# Side-chain swaps in a minibinder against an R3H domain-containing protein

The target is an R3H domain-containing protein from Acidobacteriota, possibly just one domain of it.

Target sequence: MRKASLSLDQVPEAVGRWCSHLGLQVTTATVPSGDEELFPNRIVIDGPDAHWLAANKGMALDALQFLVHEAQGEREEHRQAYLDVQSFRLFRMKEIVAMAQFAAEKARSLGSYTFASLSPRERRWVHLVLAREPGFTTESEGTGTFKALKVSRV

Starting binder, a 70-residue helical minibinder: SEEEEEELEKLLEAALESDDEDPEENIRKALKIILKSFKKIPEKHKKELIRSFLPGITEEEIERFLEEVR

In silico complex, binder last:
């Protein structure tokens, strides 16, 4: 039978241990993002080696986050842990929120607005911000990790 | 590095889309990304990390996996 899943309370210590196995000297803590819909249960990785997880646009950080979700076994996003290095993801989230608000204004006035290149996380954030009010649709266009996202007035 | 970015993209899309893809295969992809990102991981720690996310994996399977990421 499968082992018991990792609870949210256990995530910071588990992540710290896994980072230690990677040779990284870090600390971990739960530090809320201020927007739990976009960035629920934020776990901050800090310390002298934390920046290595942010290399290559956070590729290793995203892989680690996926592994945390698999260890949790939880499908509901509001109950899943989301990882950050210092404020790397938090600052980007705030940028994307502002850009989504700008895109909404442009879609209202011109019918649509297209982001040239967004990561899957960034596209999800735009979608969630725009879903806070009626009247918009979003559609990913293109191929690859970074896709265009078209925001249209309905 | 482009191959690793493409693998991560597919991993992220699968996680965000909540589809029926084999979670064990995605776990292996994520482990490959991590193990290739950090060169000086002791062999013991590599194995402990693999076992943490792939319970029930045999020692023979671990050795094959490690050969794939070298």
């Amino acid at each position: 039978m499968r082992k018991a899943s990792l609870s949210l309370d256990q995530v910071p210590e588990a992540v710290g241990r896994w980072c230690s196995h990677l040779g990284l000297q870090v600390t971990t803590a739960t530090v809320p993002s201020g927007d739990e819909e976009l960035f629920p249960n934020r776990i901050v990785i800090d310390g002298p080696d934390a920046h290595w997880l942010a290399a290559n646009k956070g590729m290793a950080l995203d892989a680690l986050q996926f592994l945390v979700h698999e260890a949790q076994g939880e499908r509901e996003e509001h109950r899943q842990a989301y990882l950050d290095v210092q404020s790397f993801r938090l600052f980007r989230m705030k940028e994307i929120v502002a850009m989504a608000q700008f895109a909404a204004e442009k879609a209202r006035s011109l019918g649509s607005y297209t982001f040239a290149s967004l990561s899957p996380r960034e596209r999800r954030w735009v979608h969630l911000v725009l879903a806070r009010e009626p009247g918009f649709t979003t559609e990913s266009e293109g191929t690859g990790t970074f896709k265009a996202l078209k925001v249209s007035r309905v | 590095s482009e191959e690793e970015e493409e693998e991560l993209e597919k991993l992220l899309e699968a996680a965000l889309e909540s589809d029926d893809e084999d979670p064990e295969e995605n776990i292996r992809k994520a482990l490959k990304i991590i193990l290739k990102s950090f060169k000086k991981i002791p062999e013991k720690h590599k194995k402990e990390l693999i076992r943490s996310f792939l319970p029930g994996i045999t020692e023979e399977e671990i050795e094959r996996f490690l050969e794939e990421v070298r």

The site is mostly helical. The starting binder covers target M59, A60, A63, L64, F66 and L67, extending to W18, H21 and L22 on one side and P120 and T145 on the other.

All structures are models, and each effect on binding comes from a calculation of the interface, not an experiment. Swaps are always in the binder, and each design is compared with the baseline, the best design so far.

## Design 1

L16->A/I34->L/L49->A is predicted to bind worse. The alanines give up packing on target P120 and W18, respectively, while position 34 trades target A63 and L67 for A60. Lost nonpolar contact is a plausible cause, though no swap can yet be singled out.

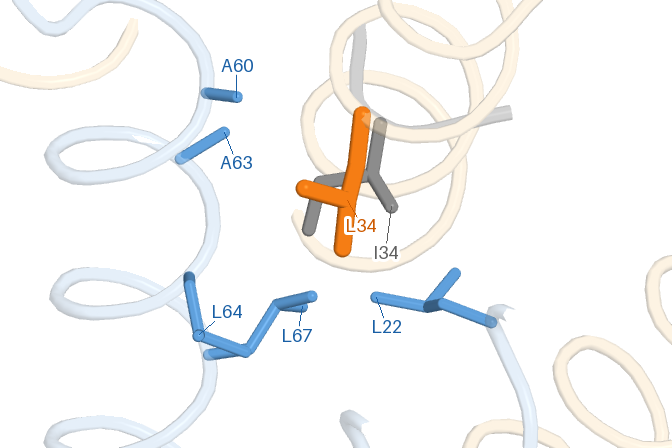
I34->L beside target L22, A60, A63, L64 and L67, with the old side chain gray, the new one orange and target residues blue. Each close-up shows one of several predicted models, with close polar atoms joined by dashes; some don't hold up in repeat predictions, and the text doesn't count them.

## Design 2

With I34->L alone, predicted affinity rises. This helix 2 residue keeps target L22, A63 and L64 and exchanges L67 for A60, while binder L49 gains target L22. Leucine branches farther from the backbone and may fit this hydrophobic patch better. The swap enters the baseline, and the previous loss points to one or both alanines.

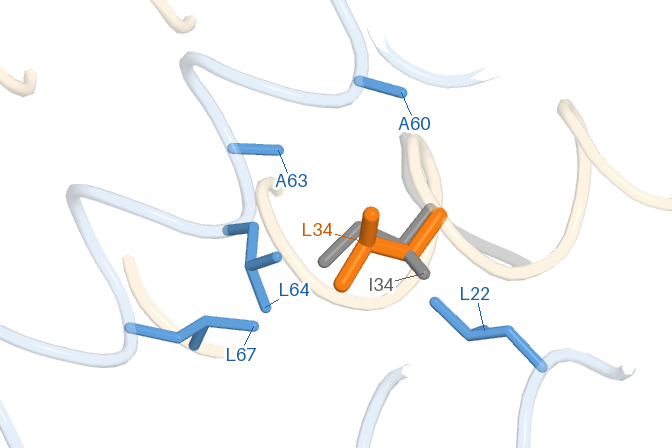
I34->L among target L22, A60, A63, L64 and L67.

## Design 3

I27->F makes predicted binding much weaker. The ring, on helix 2, retains isoleucine's contacts with target L67 and E70 and adds K3 and A71, while binder H45 loses its packing on target H21. These contacts do not explain so large a drop.

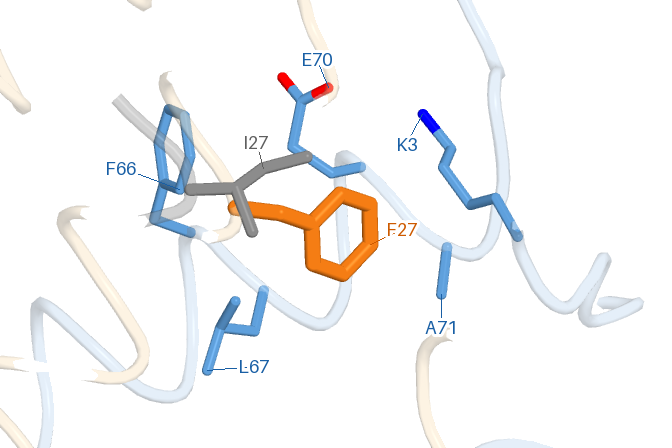
I27->F with target K3, F66, L67, E70 and A71.

## Design 4

L34->R is predicted to be severely damaging. The complex can no longer be modelled with confidence, so arginine's contacts are unknown. Leucine sits among target L22, A60, A63 and L64, where a charge would probably be buried without a partner.

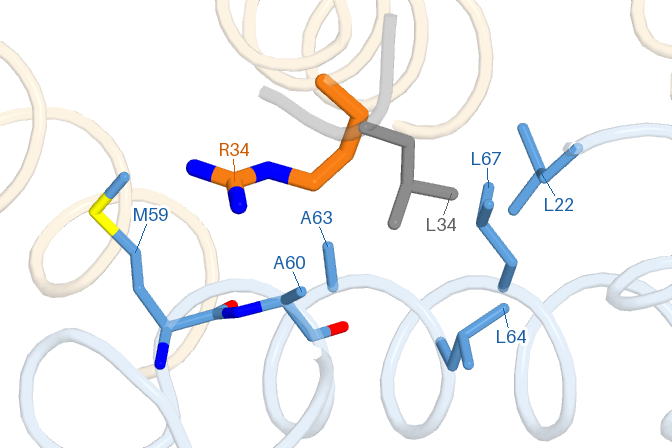
L34->R near target L22, A60, A63 and L64, in an uncertain model.

## Design 5

Predicted affinity falls sharply with L49->E. Leucine on helix 3 packs against target W18, H21 and L22. Glutamate keeps L22 and hydrogen-bonds to H21, but leaves W18, and binder E48 loses its own bond to H21. The new bond apparently cannot make up for lost hydrophobic cover.

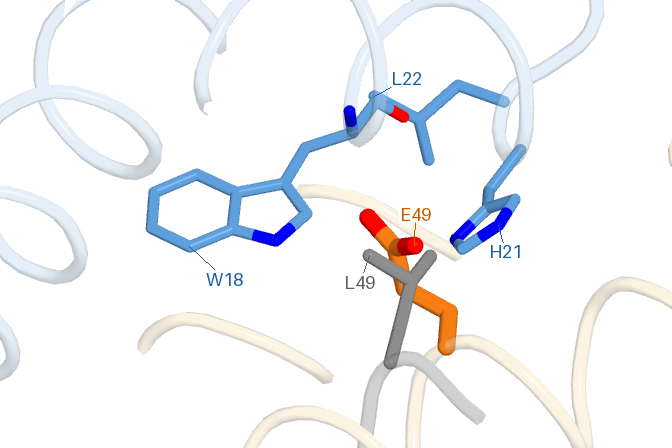
L49->E beside target W18, H21 and L22.

## Design 6

A30->T/S37->R/I41->Y is predicted to bind far worse. Threonine keeps alanine's contacts with target A63, F66 and L67. Arginine, like the serine, only grazes the target, and tyrosine adds target G23 to L22. Binder I27 and I33 lose packing on target L67 and A63, respectively, so added bulk may be displacing helix 2.

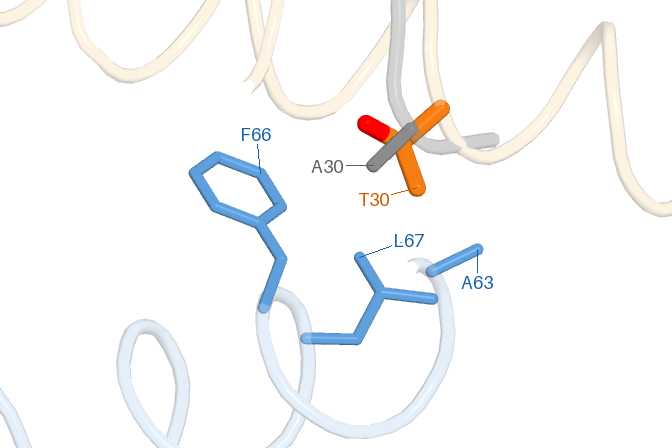
A30->T against target A63, F66 and L67.

## Design 7

For E13->Q/L16->E/F53->V, predicted binding is stronger. Position 13 goes from marginal contact to nothing persistent. Position 16 on helix 1, with no stable partner in the baseline, gains a salt bridge to target R123. Valine preserves the packing on target W18 and L67 and adds a backbone hydrogen bond to target A4. Either new interaction could contribute, and all three swaps carry forward.

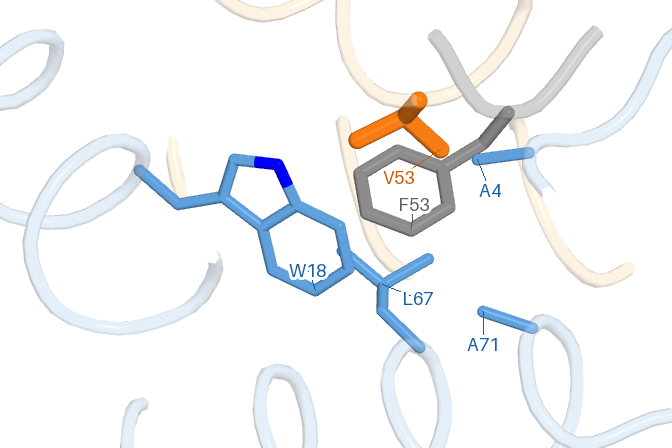
F53->V with target A4, W18, L67 and A71.

## Design 8

S37->L leaves predicted affinity about level. Serine at the end of helix 2 only brushes target A60, whereas leucine packs on M59 and A60. Binder F38 meanwhile loses target W52 and L53, which may cancel the gain. The baseline keeps serine.

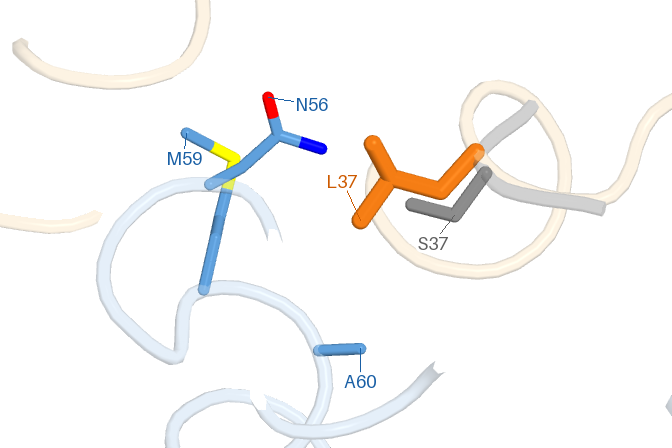
S37->L near target N56, M59 and A60.

## Design 9

Predicted affinity is much lower for I27->K/E48->H/L49->I. Lysine keeps target L67 and E70 but loses K3, perhaps through charge repulsion. Histidine lacks glutamate's hydrogen bond to target H21, and isoleucine retains leucine's partners. Binder V53 and L54 also lose their contacts with the target's N-terminus. Each swap's share is unresolved.

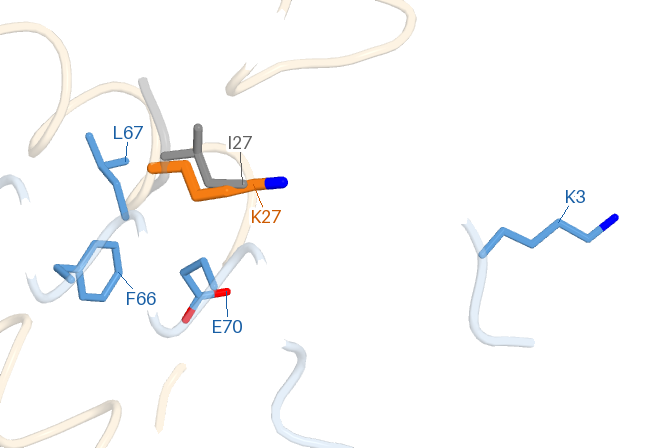
I27->K with target K3, F66, L67 and E70.

## Design 10

L31->N is predicted to bind worse. Both side chains only skim target L67, so direct contact says little. Leucine may support the binder's own core behind helix 2, a role asparagine suits poorly. Binder D20 also ends up near the like charge of target E70.

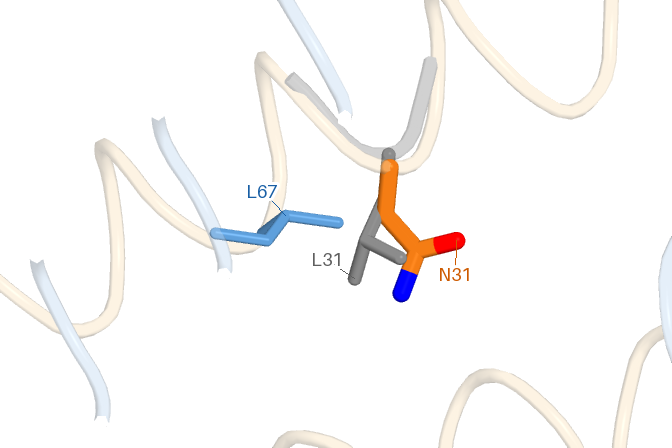
L31->N near target L67.

## Design 11

A30->L/E48->D/E61->M lowers predicted affinity greatly. Position 30 shifts from target L67 to A63 and F66, and binder L11 loses F66, hinting at crowding. The shorter aspartate misses the hydrogen bond to target H21, and methionine forfeits helix 4's salt bridge to target R2. Several of these changes could matter.

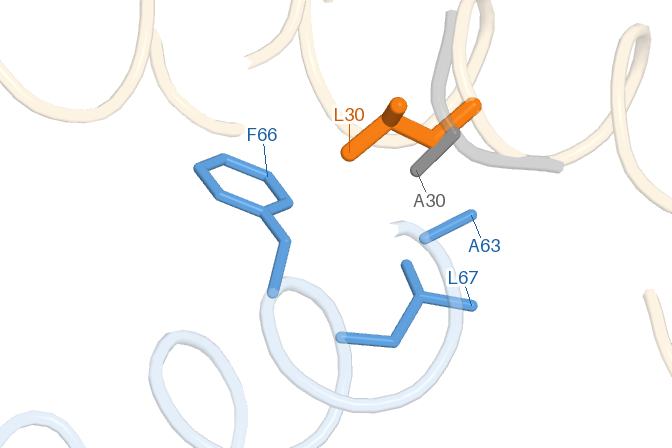
A30->L beside target A63, F66 and L67.

## Design 12

With I27->W, predicted binding is weaker. Tryptophan keeps target K3, L67 and E70 and adds A71. As with phenylalanine, reaching farther brings no predicted benefit. The spot may suit isoleucine's shape better than a flat ring, though the contacts alone do not show why.

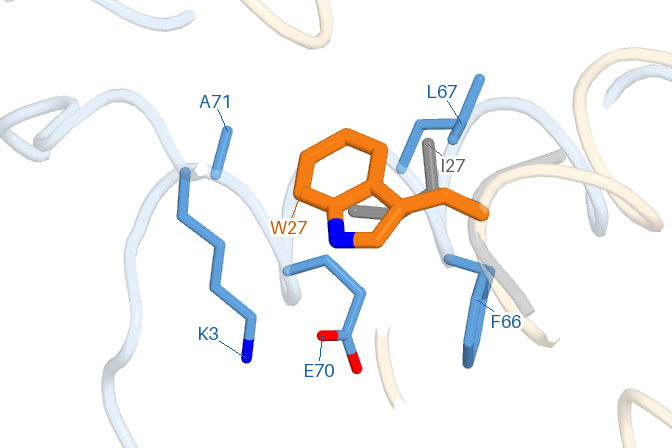
I27->W with target K3, F66, L67, E70 and A71.

## Design 13

I27->L/V53->L/G56->A is predicted to be strongly damaging. L27 holds only target L67, losing K3 and E70. L53 still packs on target W18 and L67 but lacks the backbone bond to A4, and loop position 56 loses a faint contact with target R2. Binder L54 and P55 also release target K3 and A4, suggesting that the swaps together loosen the hold on the N-terminus.

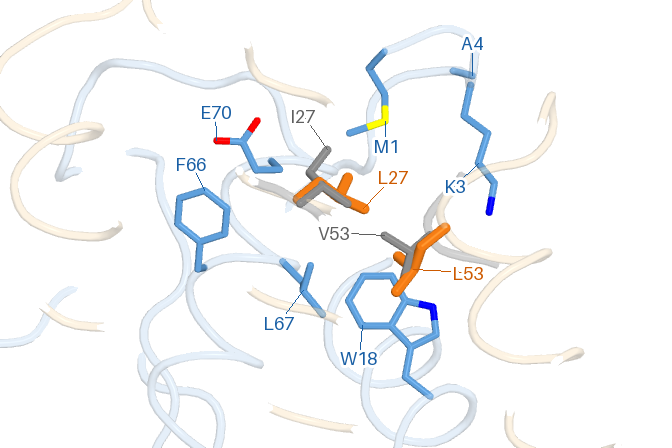
V53->L and I27->L with target M1, K3, A4, W18, L67 and E70.

## Design 14

Predicted binding is essentially unchanged by H45->G. Either residue on helix 3 makes only glancing contact with target H21, so there seems little to lose. Binder E48 drops its hydrogen bond to H21, and binder I57 picks up target R2. Histidine stays in the baseline.

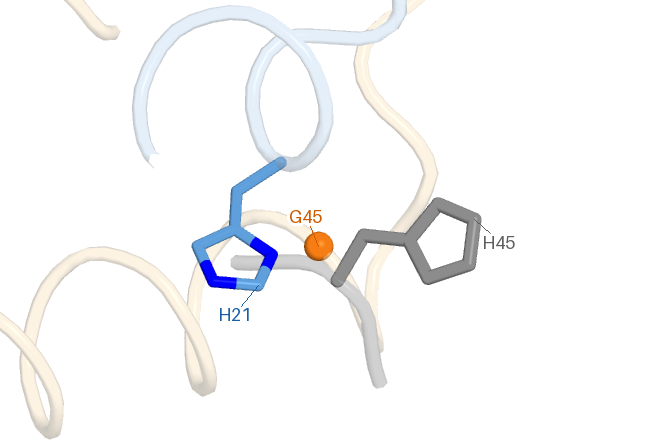
H45->G near target H21.

## Design 15

E48->K is predicted to be tolerated, with no real gain or loss. Lysine still packs on target H21, without glutamate's hydrogen bond. That bond, probably exposed to water, seems to be worth little. The baseline keeps glutamate.

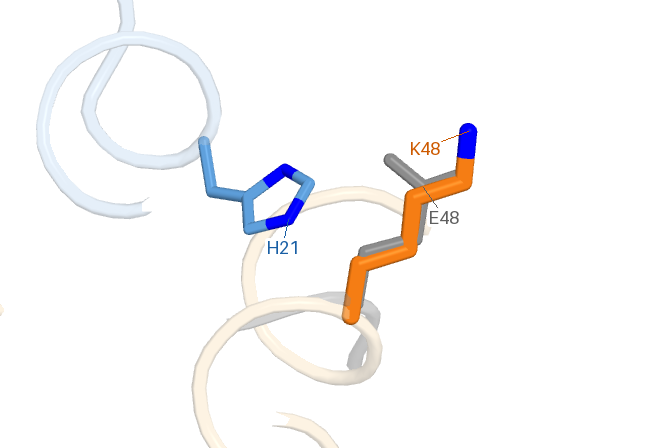
E48->K beside target H21.

## Design 16

Predicted affinity falls steeply with L31->W. Leucine's slight contact with target L67 disappears, binder I27 loses target K3, and binder V53 loses its bond to target A4. Together with the asparagine result, this suggests that position 31 shapes the binding face indirectly and needs both leucine's size and its hydrophobicity.

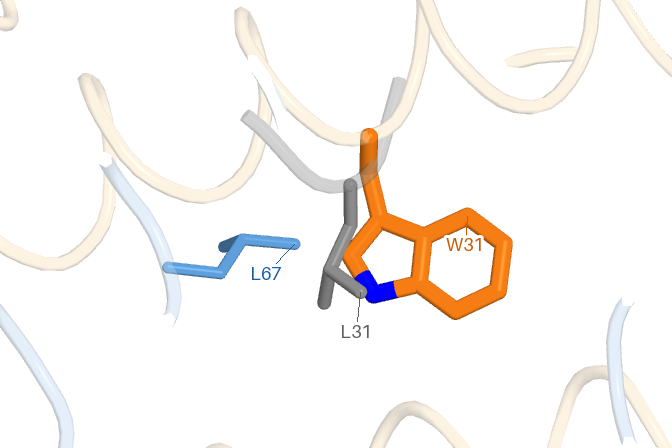
L31->W near target L67.

## Design 17

S18->G is predicted to bind better. Serine, in the loop after helix 1, has no lasting target contact, while glycine makes a backbone hydrogen bond to target R75. Along helix 1, binder E5 gains a salt bridge to target K57, E6 a bond to the target T145 backbone, and L8 packing on target A63. Glycine's flexibility may let the loop and helix settle differently. This becomes the baseline.

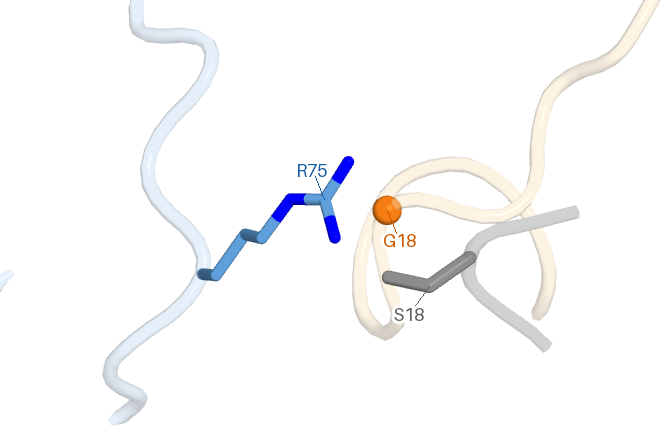
S18->G near target R75, with the old binder overlaid on the new pose.

## Design 18

Predicted affinity is lower for K10->L/P23->V/I33->F. Position 10 loses a marginal contact with target T145, valine gives up proline's packing on target M1, and position 33 keeps target M59 but trades A63 for A60. The recently gained links to target K57 and the T145 backbone also vanish. A shift of helix 1 may contribute, but no single swap is isolated.

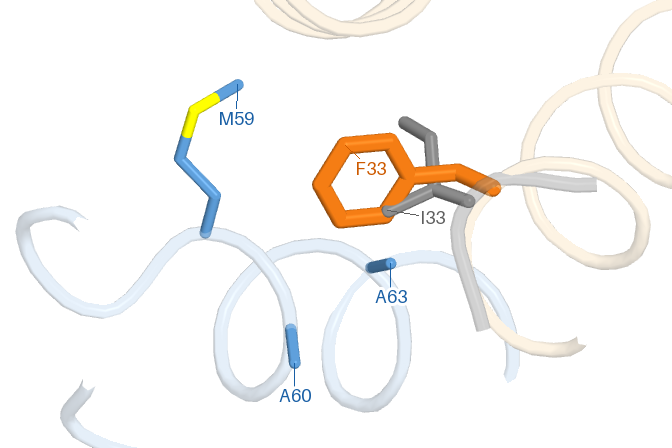
I33->F with target M59, A60 and A63.

## The final design

Design 17 is the best overall. It carries E13->Q/L16->E/S18->G/I34->L/F53->V and is predicted to bind far better than the start, with a confidently modelled interface.

Final sequence: SEEEEEELEKLLQAAEEGDDEDPEENIRKALKILLKSFKKIPEKHKKELIRSVLPGITEEEIERFLEEVR

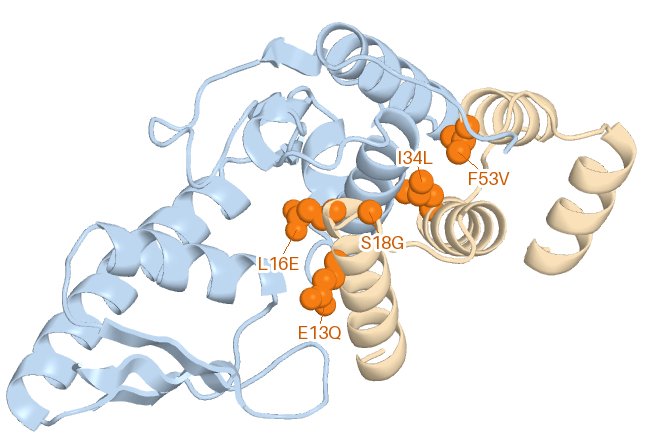
The final complex, with the target pale blue, the binder pale orange and side chains that differ from the start shown as orange spheres.

## What this target wants

The predictions favor a closely fitted hydrophobic center. Binder L34 sits among target L22, A60, A63 and L64, and L49 covers target W18, H21 and L22. Isoleucine is preferred at 27, against target K3, L67 and E70, with leucine at 31 in apparent support. Binder L8, L12 and F38 extend the nonpolar face, though none is swapped here. A small A30 and a compact V53 also look suitable, on evidence from combined swaps only.

At the rim, the models favor glycine at 18, whose backbone bonds to target R75. They are also consistent with an acid at 16, which in the final model pairs with target R124 in place of R123. Positions 37, 45 and 48 each accept a very different side chain with little predicted change.

The swaps to avoid, by these predictions, are charges at 34 or 49, aromatic rings at 27, and polar or bulky residues at 31. An added contact does not by itself raise predicted affinity, so each swap is best judged along with what its neighbors gain and lose.